# Fitting a nanobody to the helices and strands of GrpE

A lysine sits right beside a patch of strand isoleucines at this site, so a binder meets charge and hydrophobic surface in the same spot. The target is the nucleotide exchange factor GrpE from Spirosoma, possibly just one domain of it. All structures and outcomes here are computed, not measured.

Target sequence: MRPLVDIANQVHALEKKAEKDKQAGSGYNRPLQRIRQALLELGVSYHSPDGERYSETRTDVEASVAGESTDNLTITQVIKPIVTINGQIVQAGIVIVESV

Starting nanobody: EVQLVESGGGLVQPGGSLTLSCAASGFTVDDYYMAWYRQAPGKKRELVAGILIDGKTVYMDSVKGRFTISRDNAKNSVYLQMNSLRAEDTAVYYCATIRDDDDYYSYVYRSYMLWGQGTLVTVSS

Backbone model:
Amino acid sequence: MRPLVDIANQVHALEKKAEKDKQAGSGYNRPLQRIRQALLELGVSYHSPDGERYSETRTDVEASVAGESTDNLTITQVIKPIVTINGQIVQAGIVIVESV
Amino acid sequence: EVQLVESGGGLVQPGGSLTLSCAASGFTVDDYYMAWYRQAPGKKRELVAGILIDGKTVYMDSVKGRFTISRDNAKNSVYLQMNSLRAEDTAVYYCATIRDDDDYYSYVYRSYMLWGQGTLVTVSS
């Protein structure tokens, strides 16, 4: 359902901006956590796969490689999260991968 | 109307500099992933630089230290400052962002790249 995916994307975007602004963490973490919990009760979850290993066999993300090496690729940036509704992936994550 | 318009390409000698500009309309550049890609003749389009909504930047290895991506929210624009240009930097450069699929009835929400028209950079003595 598009509105639920749009909400998940915006909550993920707000979380990313709040991580950059350490002061916003004191004012926004609890409302964002409550929104995340409400989404879960509606059957909507999202996952930001920062730091996970990437291989071409993963179907839950679409990756752009930043660099020339394709060995030991790791997800270093997440542009859009993986969104799951009622146990089914409805949006593949959009990520940047780098050799580490 | 969502649109990306590149400018600033041209002919430059090796070691020279150029600044590419990308003017966006229909959305705010600060709220979206913005990127520069390039495509040389006979090659795949490749990521050159990207800037994320939290301000983090990524660069392909061959341009690190020479190229800088930035955005100017007041002008709703993204820039690529290119220094120490080399012959292998010759390509058409594209500004890009990620656009969501507008199909309400799609079971799977798909994202795809929105591209500008491209601007040619030629590095030649």

Numbering is sequential along each chain, with no antibody scheme. The lysine is target K80, which forms a salt bridge with binder D100, while binder Y33, V58 and I98 cover target I79, I94 and I96. Each round makes replacements in the running best, initially the starting nanobody.

## The isoleucine patch and its borders

Round 1 combines Y33M in CDR1 with L52D in CDR2. The tyrosine rests on target I79 and I96, and the leucine on target Q77. Predicted binding is about the same, so neither is kept. M33 holds only I79, while D52 touches I79 and forms a salt bridge with target K16. The new charge pair may offset the lost packing.

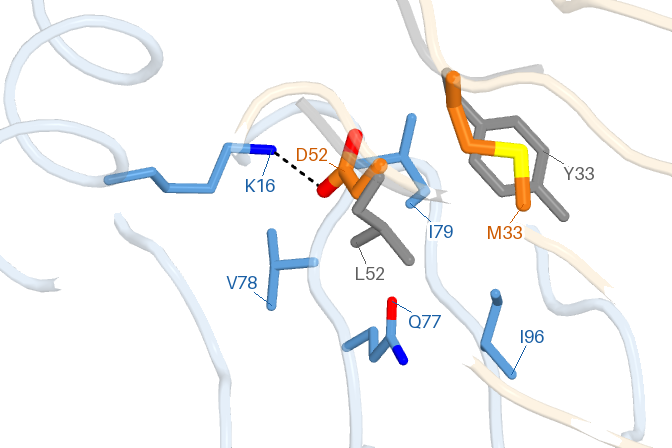
L52D and Y33M near target K16, Q77, V78, I79 and I96, with old side chains gray, new ones orange and target residues blue. Only one of the repeated predictions is pictured each time, with dashes for its possible hydrogen bonds; a bond that most other predictions lack is treated as absent in the text.

Round 2 tries R99L, at a CDR3 position with no stable target contact. The replacement is predicted to be harmless but brings no gain and is dropped. The leucine finds no partner either, which probably explains the indifference.

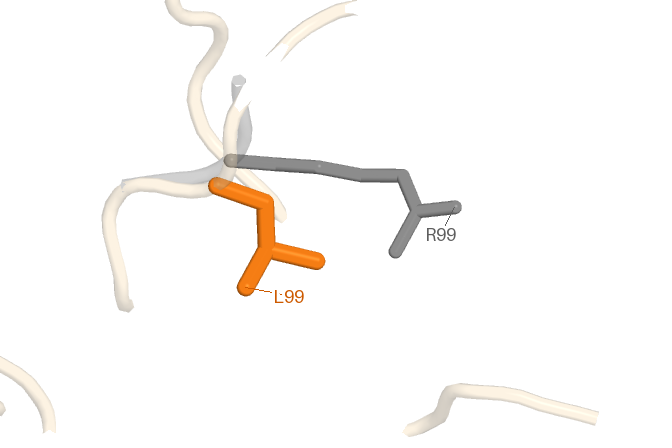
R99L, with no target residue near enough to draw.

Round 3 makes S111D in CDR3, where the serine grazes target E62, K80 and I94. The modelled interface deteriorates. The aspartate makes no lasting contact, the nanobody shifts, and binder I98 and Y107 leave target I79 and Q88, respectively. A carboxylate may sit poorly between a glutamate and an isoleucine, even with a lysine nearby.

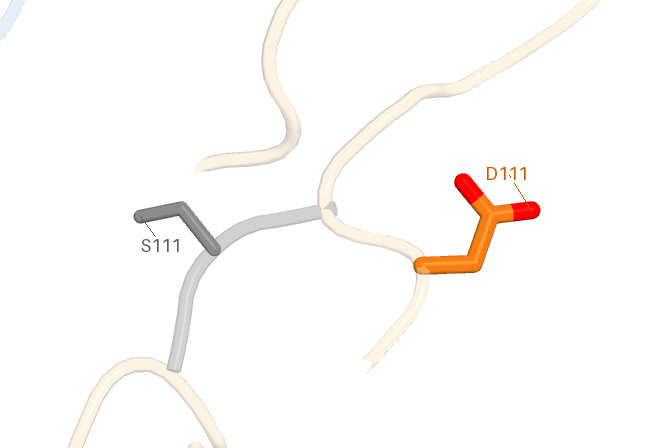
S111D, with the two binders superimposed and no target residue near enough to draw.

Round 4 pairs D30K with L52I. Binder D30 in CDR1 has a salt bridge to target K17, and L52 lies against target Q77. By the model, this variant is far less likely to bind, and it has no reliable placement on the target. Repulsion between the two lysines is a plausible cause, though the isoleucine could contribute.

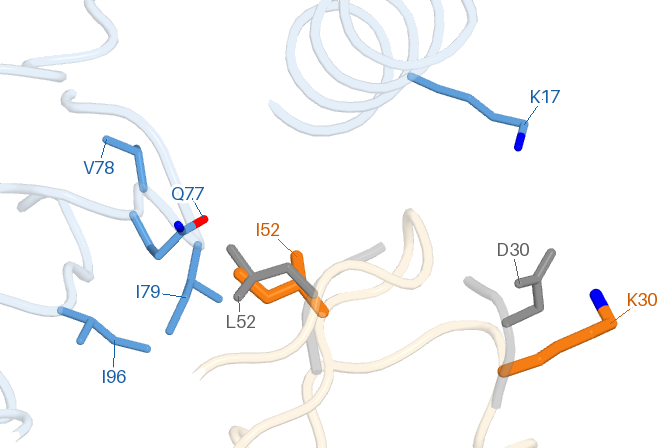
L52I and D30K with target K17, Q77, V78, I79 and I96.

## The middle of CDR3

Round 5 removes a hydroxyl with Y104F, from a ring that leans on target R2. Predicted binding hardly changes, and the tyrosine stays. The phenylalanine only brushes R2, suggesting that close packing here is not essential.

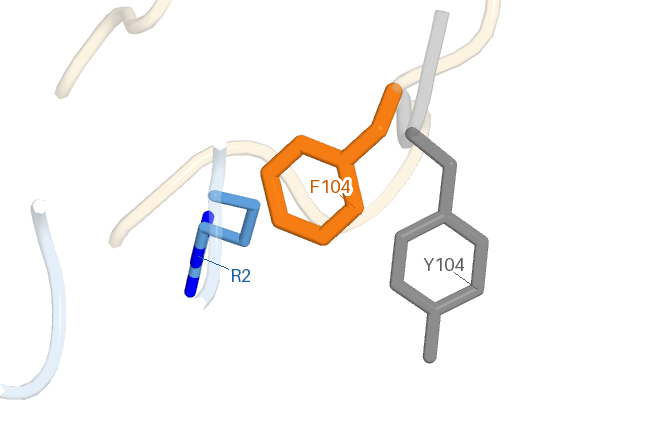
Y104F beside target R2.

Round 6 tests Y107W, where the tyrosine lies against target Q88 and hydrogen bonds to it. The modelled interface holds level, leaving the running best unchanged. The tryptophan settles on target M1 instead, apparently an even trade.

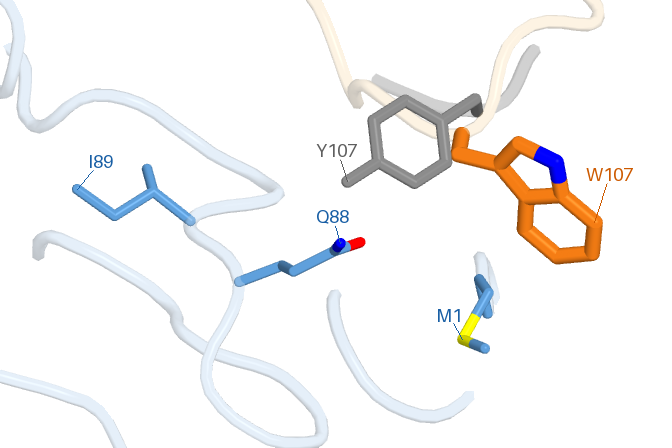
Y107W with target M1, Q88 and I89.

## Along the target's strands

Round 7 brings together Y33V and, in CDR2, V58L. Both original residues touch target I96, and Y33 also covers I79. Predicted binding is much weaker, with no trustworthy arrangement of the complex. A short, branched valine may fail to reach I79 as tyrosine and methionine do, or the leucine may crowd I96.

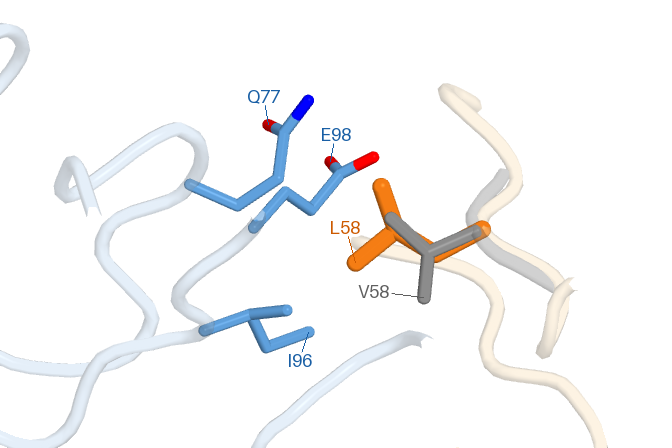
V58L on the earlier design's pose, with target Q77, I96 and E98.

Round 8 makes V108Y and S111P in CDR3. The valine just reaches target V90, and the serine skims target E62, K80 and I94. The modelled interface improves, and both replacements enter the running best. Y108 spreads over target I89, V90 and Q91 and hydrogen bonds to the A92 backbone, while P111 meets Q91. Binder Y107 moves from target Q88 to M1. The larger ring probably fills unused surface and proline may stiffen the loop, but their contributions cannot be separated.

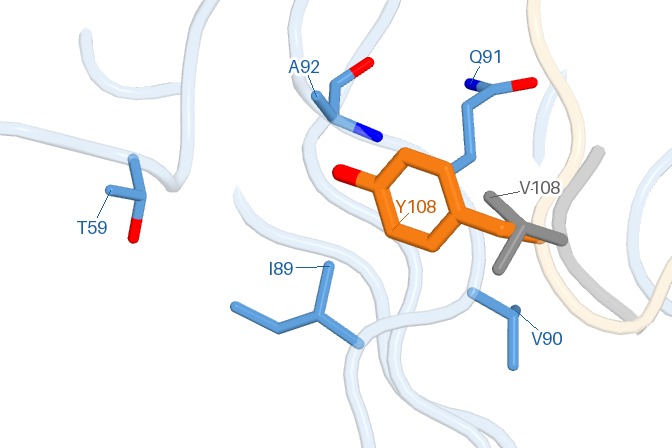
V108Y with target T59, I89, V90, Q91 and A92.

Round 9 combines Y59D in CDR2 with Y104F. Y59 lightly touches target A66, and Y104 rests on target R2. The pair is predicted to be very harmful. Both positions keep their contacts, but framework L47 leaves target A66, and framework K64 loses a salt bridge to target E98. Since Y104F alone is neutral in round 5, the likelier cause is Y59D disturbing its neighbours.

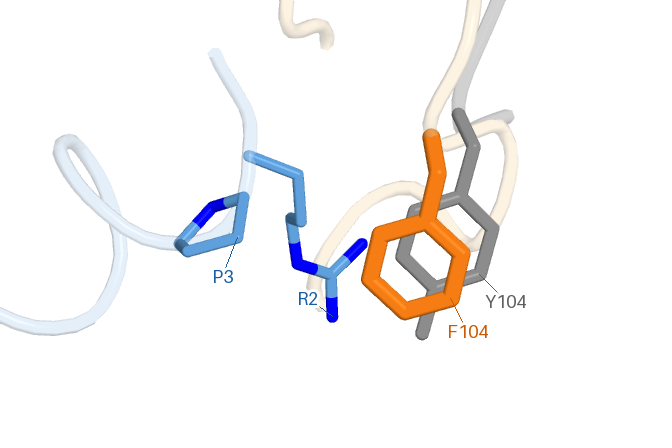
Y104F with target R2 and P3.

Round 10 tries D103P and Y107F in CDR3. The aspartate grazes target R2, and the tyrosine now lies on target M1 and V90. Predicted binding is weaker. Neither new residue holds a contact, binder Y108 loses target I89, and binder D31 loses its salt bridge to target K17. The proline or the missing hydroxyl may change how the loop sits.

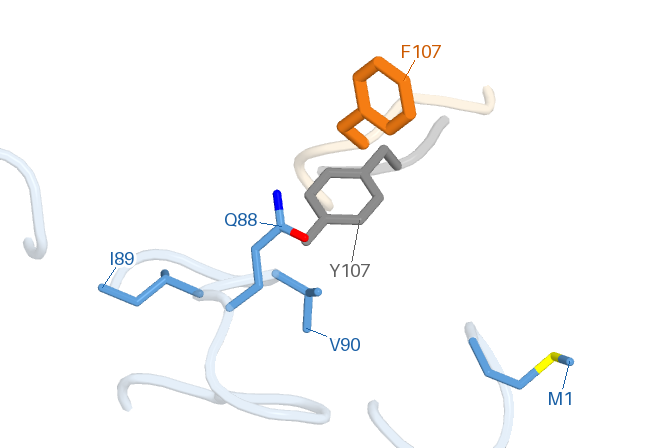
Y107F with target M1, Q88, I89 and V90.

## Around target E62 and K80

Round 11 makes a single CDR3 replacement, R110Q, at an arginine that forms a salt bridge with target E62. It is predicted to be helpful and is carried forward. The glutamine fits against target E62 and A92 and hydrogen bonds to the A92 backbone. Binder I98 gains contact with target K80 and I94, and P111 with K80. The shorter, neutral side chain seems to let the loop sit closer, which can outweigh a salt bridge.

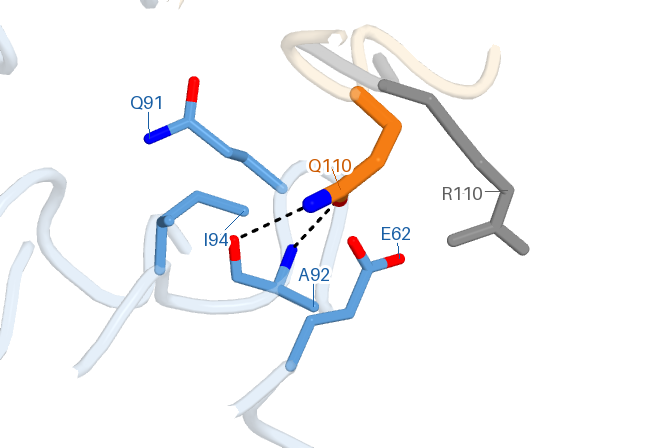
R110Q with target E62, Q91, A92 and I94.

Round 12 pairs L52S with P111V. The leucine contacts target Q77, and the proline nestles among target K80, Q91 and I94. The modelled interface deteriorates sharply. S52 scarcely reaches Q77, V111 keeps only I94, and framework Y37 loses its hydrogen bond to target S64. Losing proline's rigid shape may loosen CDR3, although the serine also gives up packing.

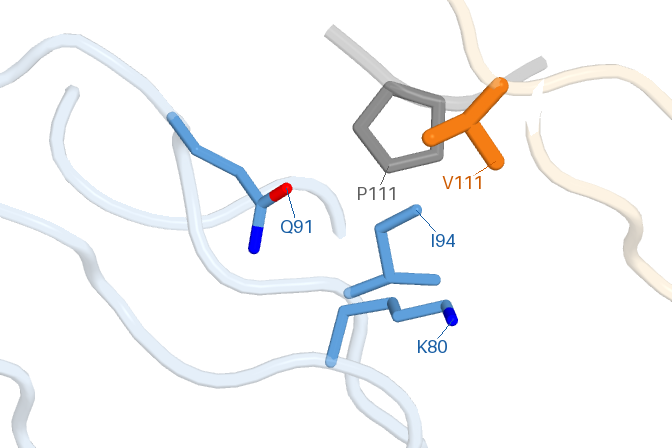
P111V with target K80, Q91 and I94.

Round 13 tests D100Y and Y108M. D100 pairs with target K80 but also lies near the like-charged target D6, while Y108 rests on target V90. The model finds binding far less likely and cannot place the nanobody with confidence. Any relief from repulsion is presumably outweighed by the lost salt bridge, the added bulk or the missing ring at 108.

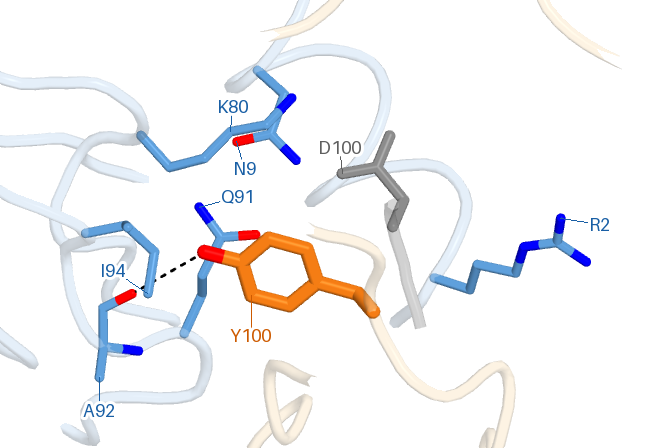
D100Y with target R2, N9, K80, Q91, A92 and I94.

## Where helix meets strand

Round 14 makes Y33N and, in CDR2, D54S. Y33 covers target I79 and I96, and D54 touches target K20 and makes a backbone hydrogen bond to it. Predicted binding is far weaker, and no dependable pose emerges. Asparagine is probably a poor match for the isoleucines, and serine removes a negative charge beside the helix lysines. Either could matter.

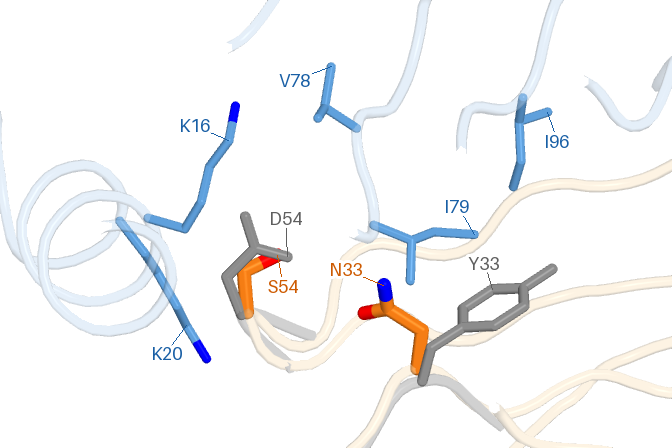
Y33N and D54S on the earlier design's pose, with target K16, K20, V78, I79 and I96.

Round 15 combines Y109M with Q110R. Y109 lies across target M1, R2 and V5 and bonds backbone to backbone with V90, while Q110 engages target E62 and A92. The pair is predicted to be harmful. M109 keeps all but the M1 contact, R110 only skims E62, and binder I98 and P111 both leave target K80. This largely reverses round 11, so the arginine probably explains at least part of the decline.

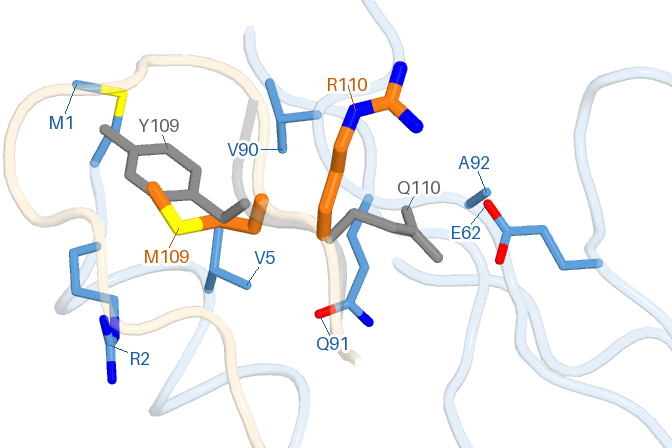
Y109M and Q110R with target M1, R2, V5, E62, V90, Q91 and A92.

Round 16 tries L52N and Y107E. The leucine sits against target Q77, and in the running best the tyrosine again hydrogen bonds to target Q88. Predicted binding is stronger, and both are kept. N52 hydrogen bonds to the backbone of target V78, while E107 merely brushes target V90. Binder I53 and D54 gain contact with target K16, and D30 pairs with K17, though binder Y33 loses target I96. The new hydrogen bond may help seat CDR2, but neither replacement is tested alone.

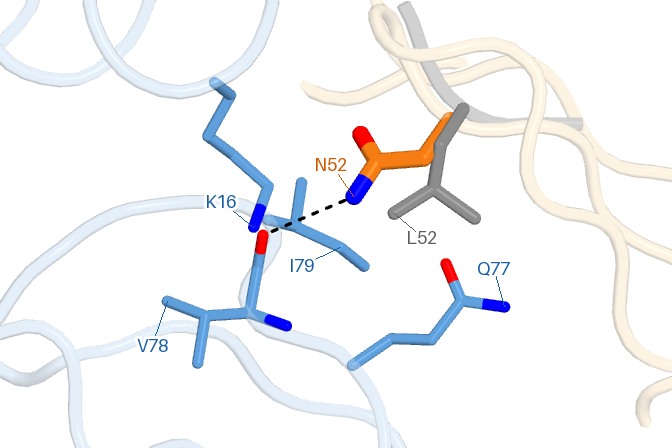
L52N with target K16, Q77, V78 and I79.

## The whole interface

The best design overall comes from round 16 and carries L52N, Y107E, V108Y, R110Q and S111P. Its interface is confidently modelled, and its predicted binding is far stronger than at the start.

Final sequence: EVQLVESGGGLVQPGGSLTLSCAASGFTVDDYYMAWYRQAPGKKRELVAGINIDGKTVYMDSVKGRFTISRDNAKNSVYLQMNSLRAEDTAVYYCATIRDDDDYYSEYYQPYMLWGQGTLVTVSS

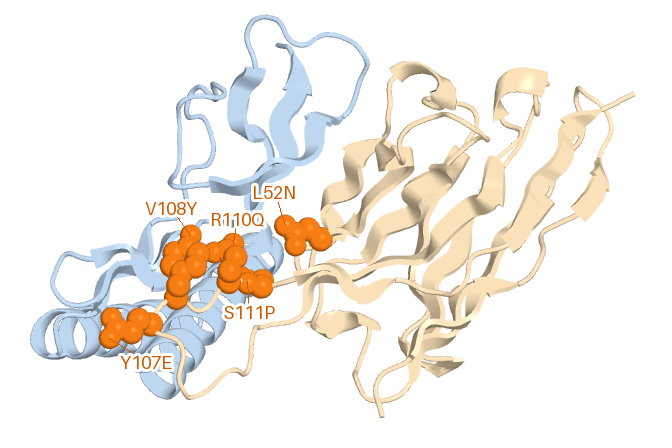
The final complex, with the target pale blue, the binder pale orange and side chains that differ from the start as orange spheres.

The predictions favor a CDR3 that lies close along target I89 to I94. That means tyrosines at binder 108 and 109, a glutamine at 110 reaching the target A92 backbone, and a proline at 111 joining I98 against target K80 and I94. They also favor keeping aspartate at binder 100 opposite K80, a sizeable hydrophobic side chain at 33 over target I79, and aspartates at 30, 31 and 54 facing the helix lysines. Asparagine suits binder 52, at least alongside E107, and framework Y37 and L47 hold the edge at target S64 and A66.

Binder positions 99, 104 and 107 each tolerate the single replacement tried there. The predictions argue against aspartate at 111 and prefer glutamine to arginine at 110. Less certainly, because the evidence comes from paired replacements, they discourage lysine at 30, small side chains at 33, aspartate at 59, a bulky ring at 100, proline at 103 and valine at 111.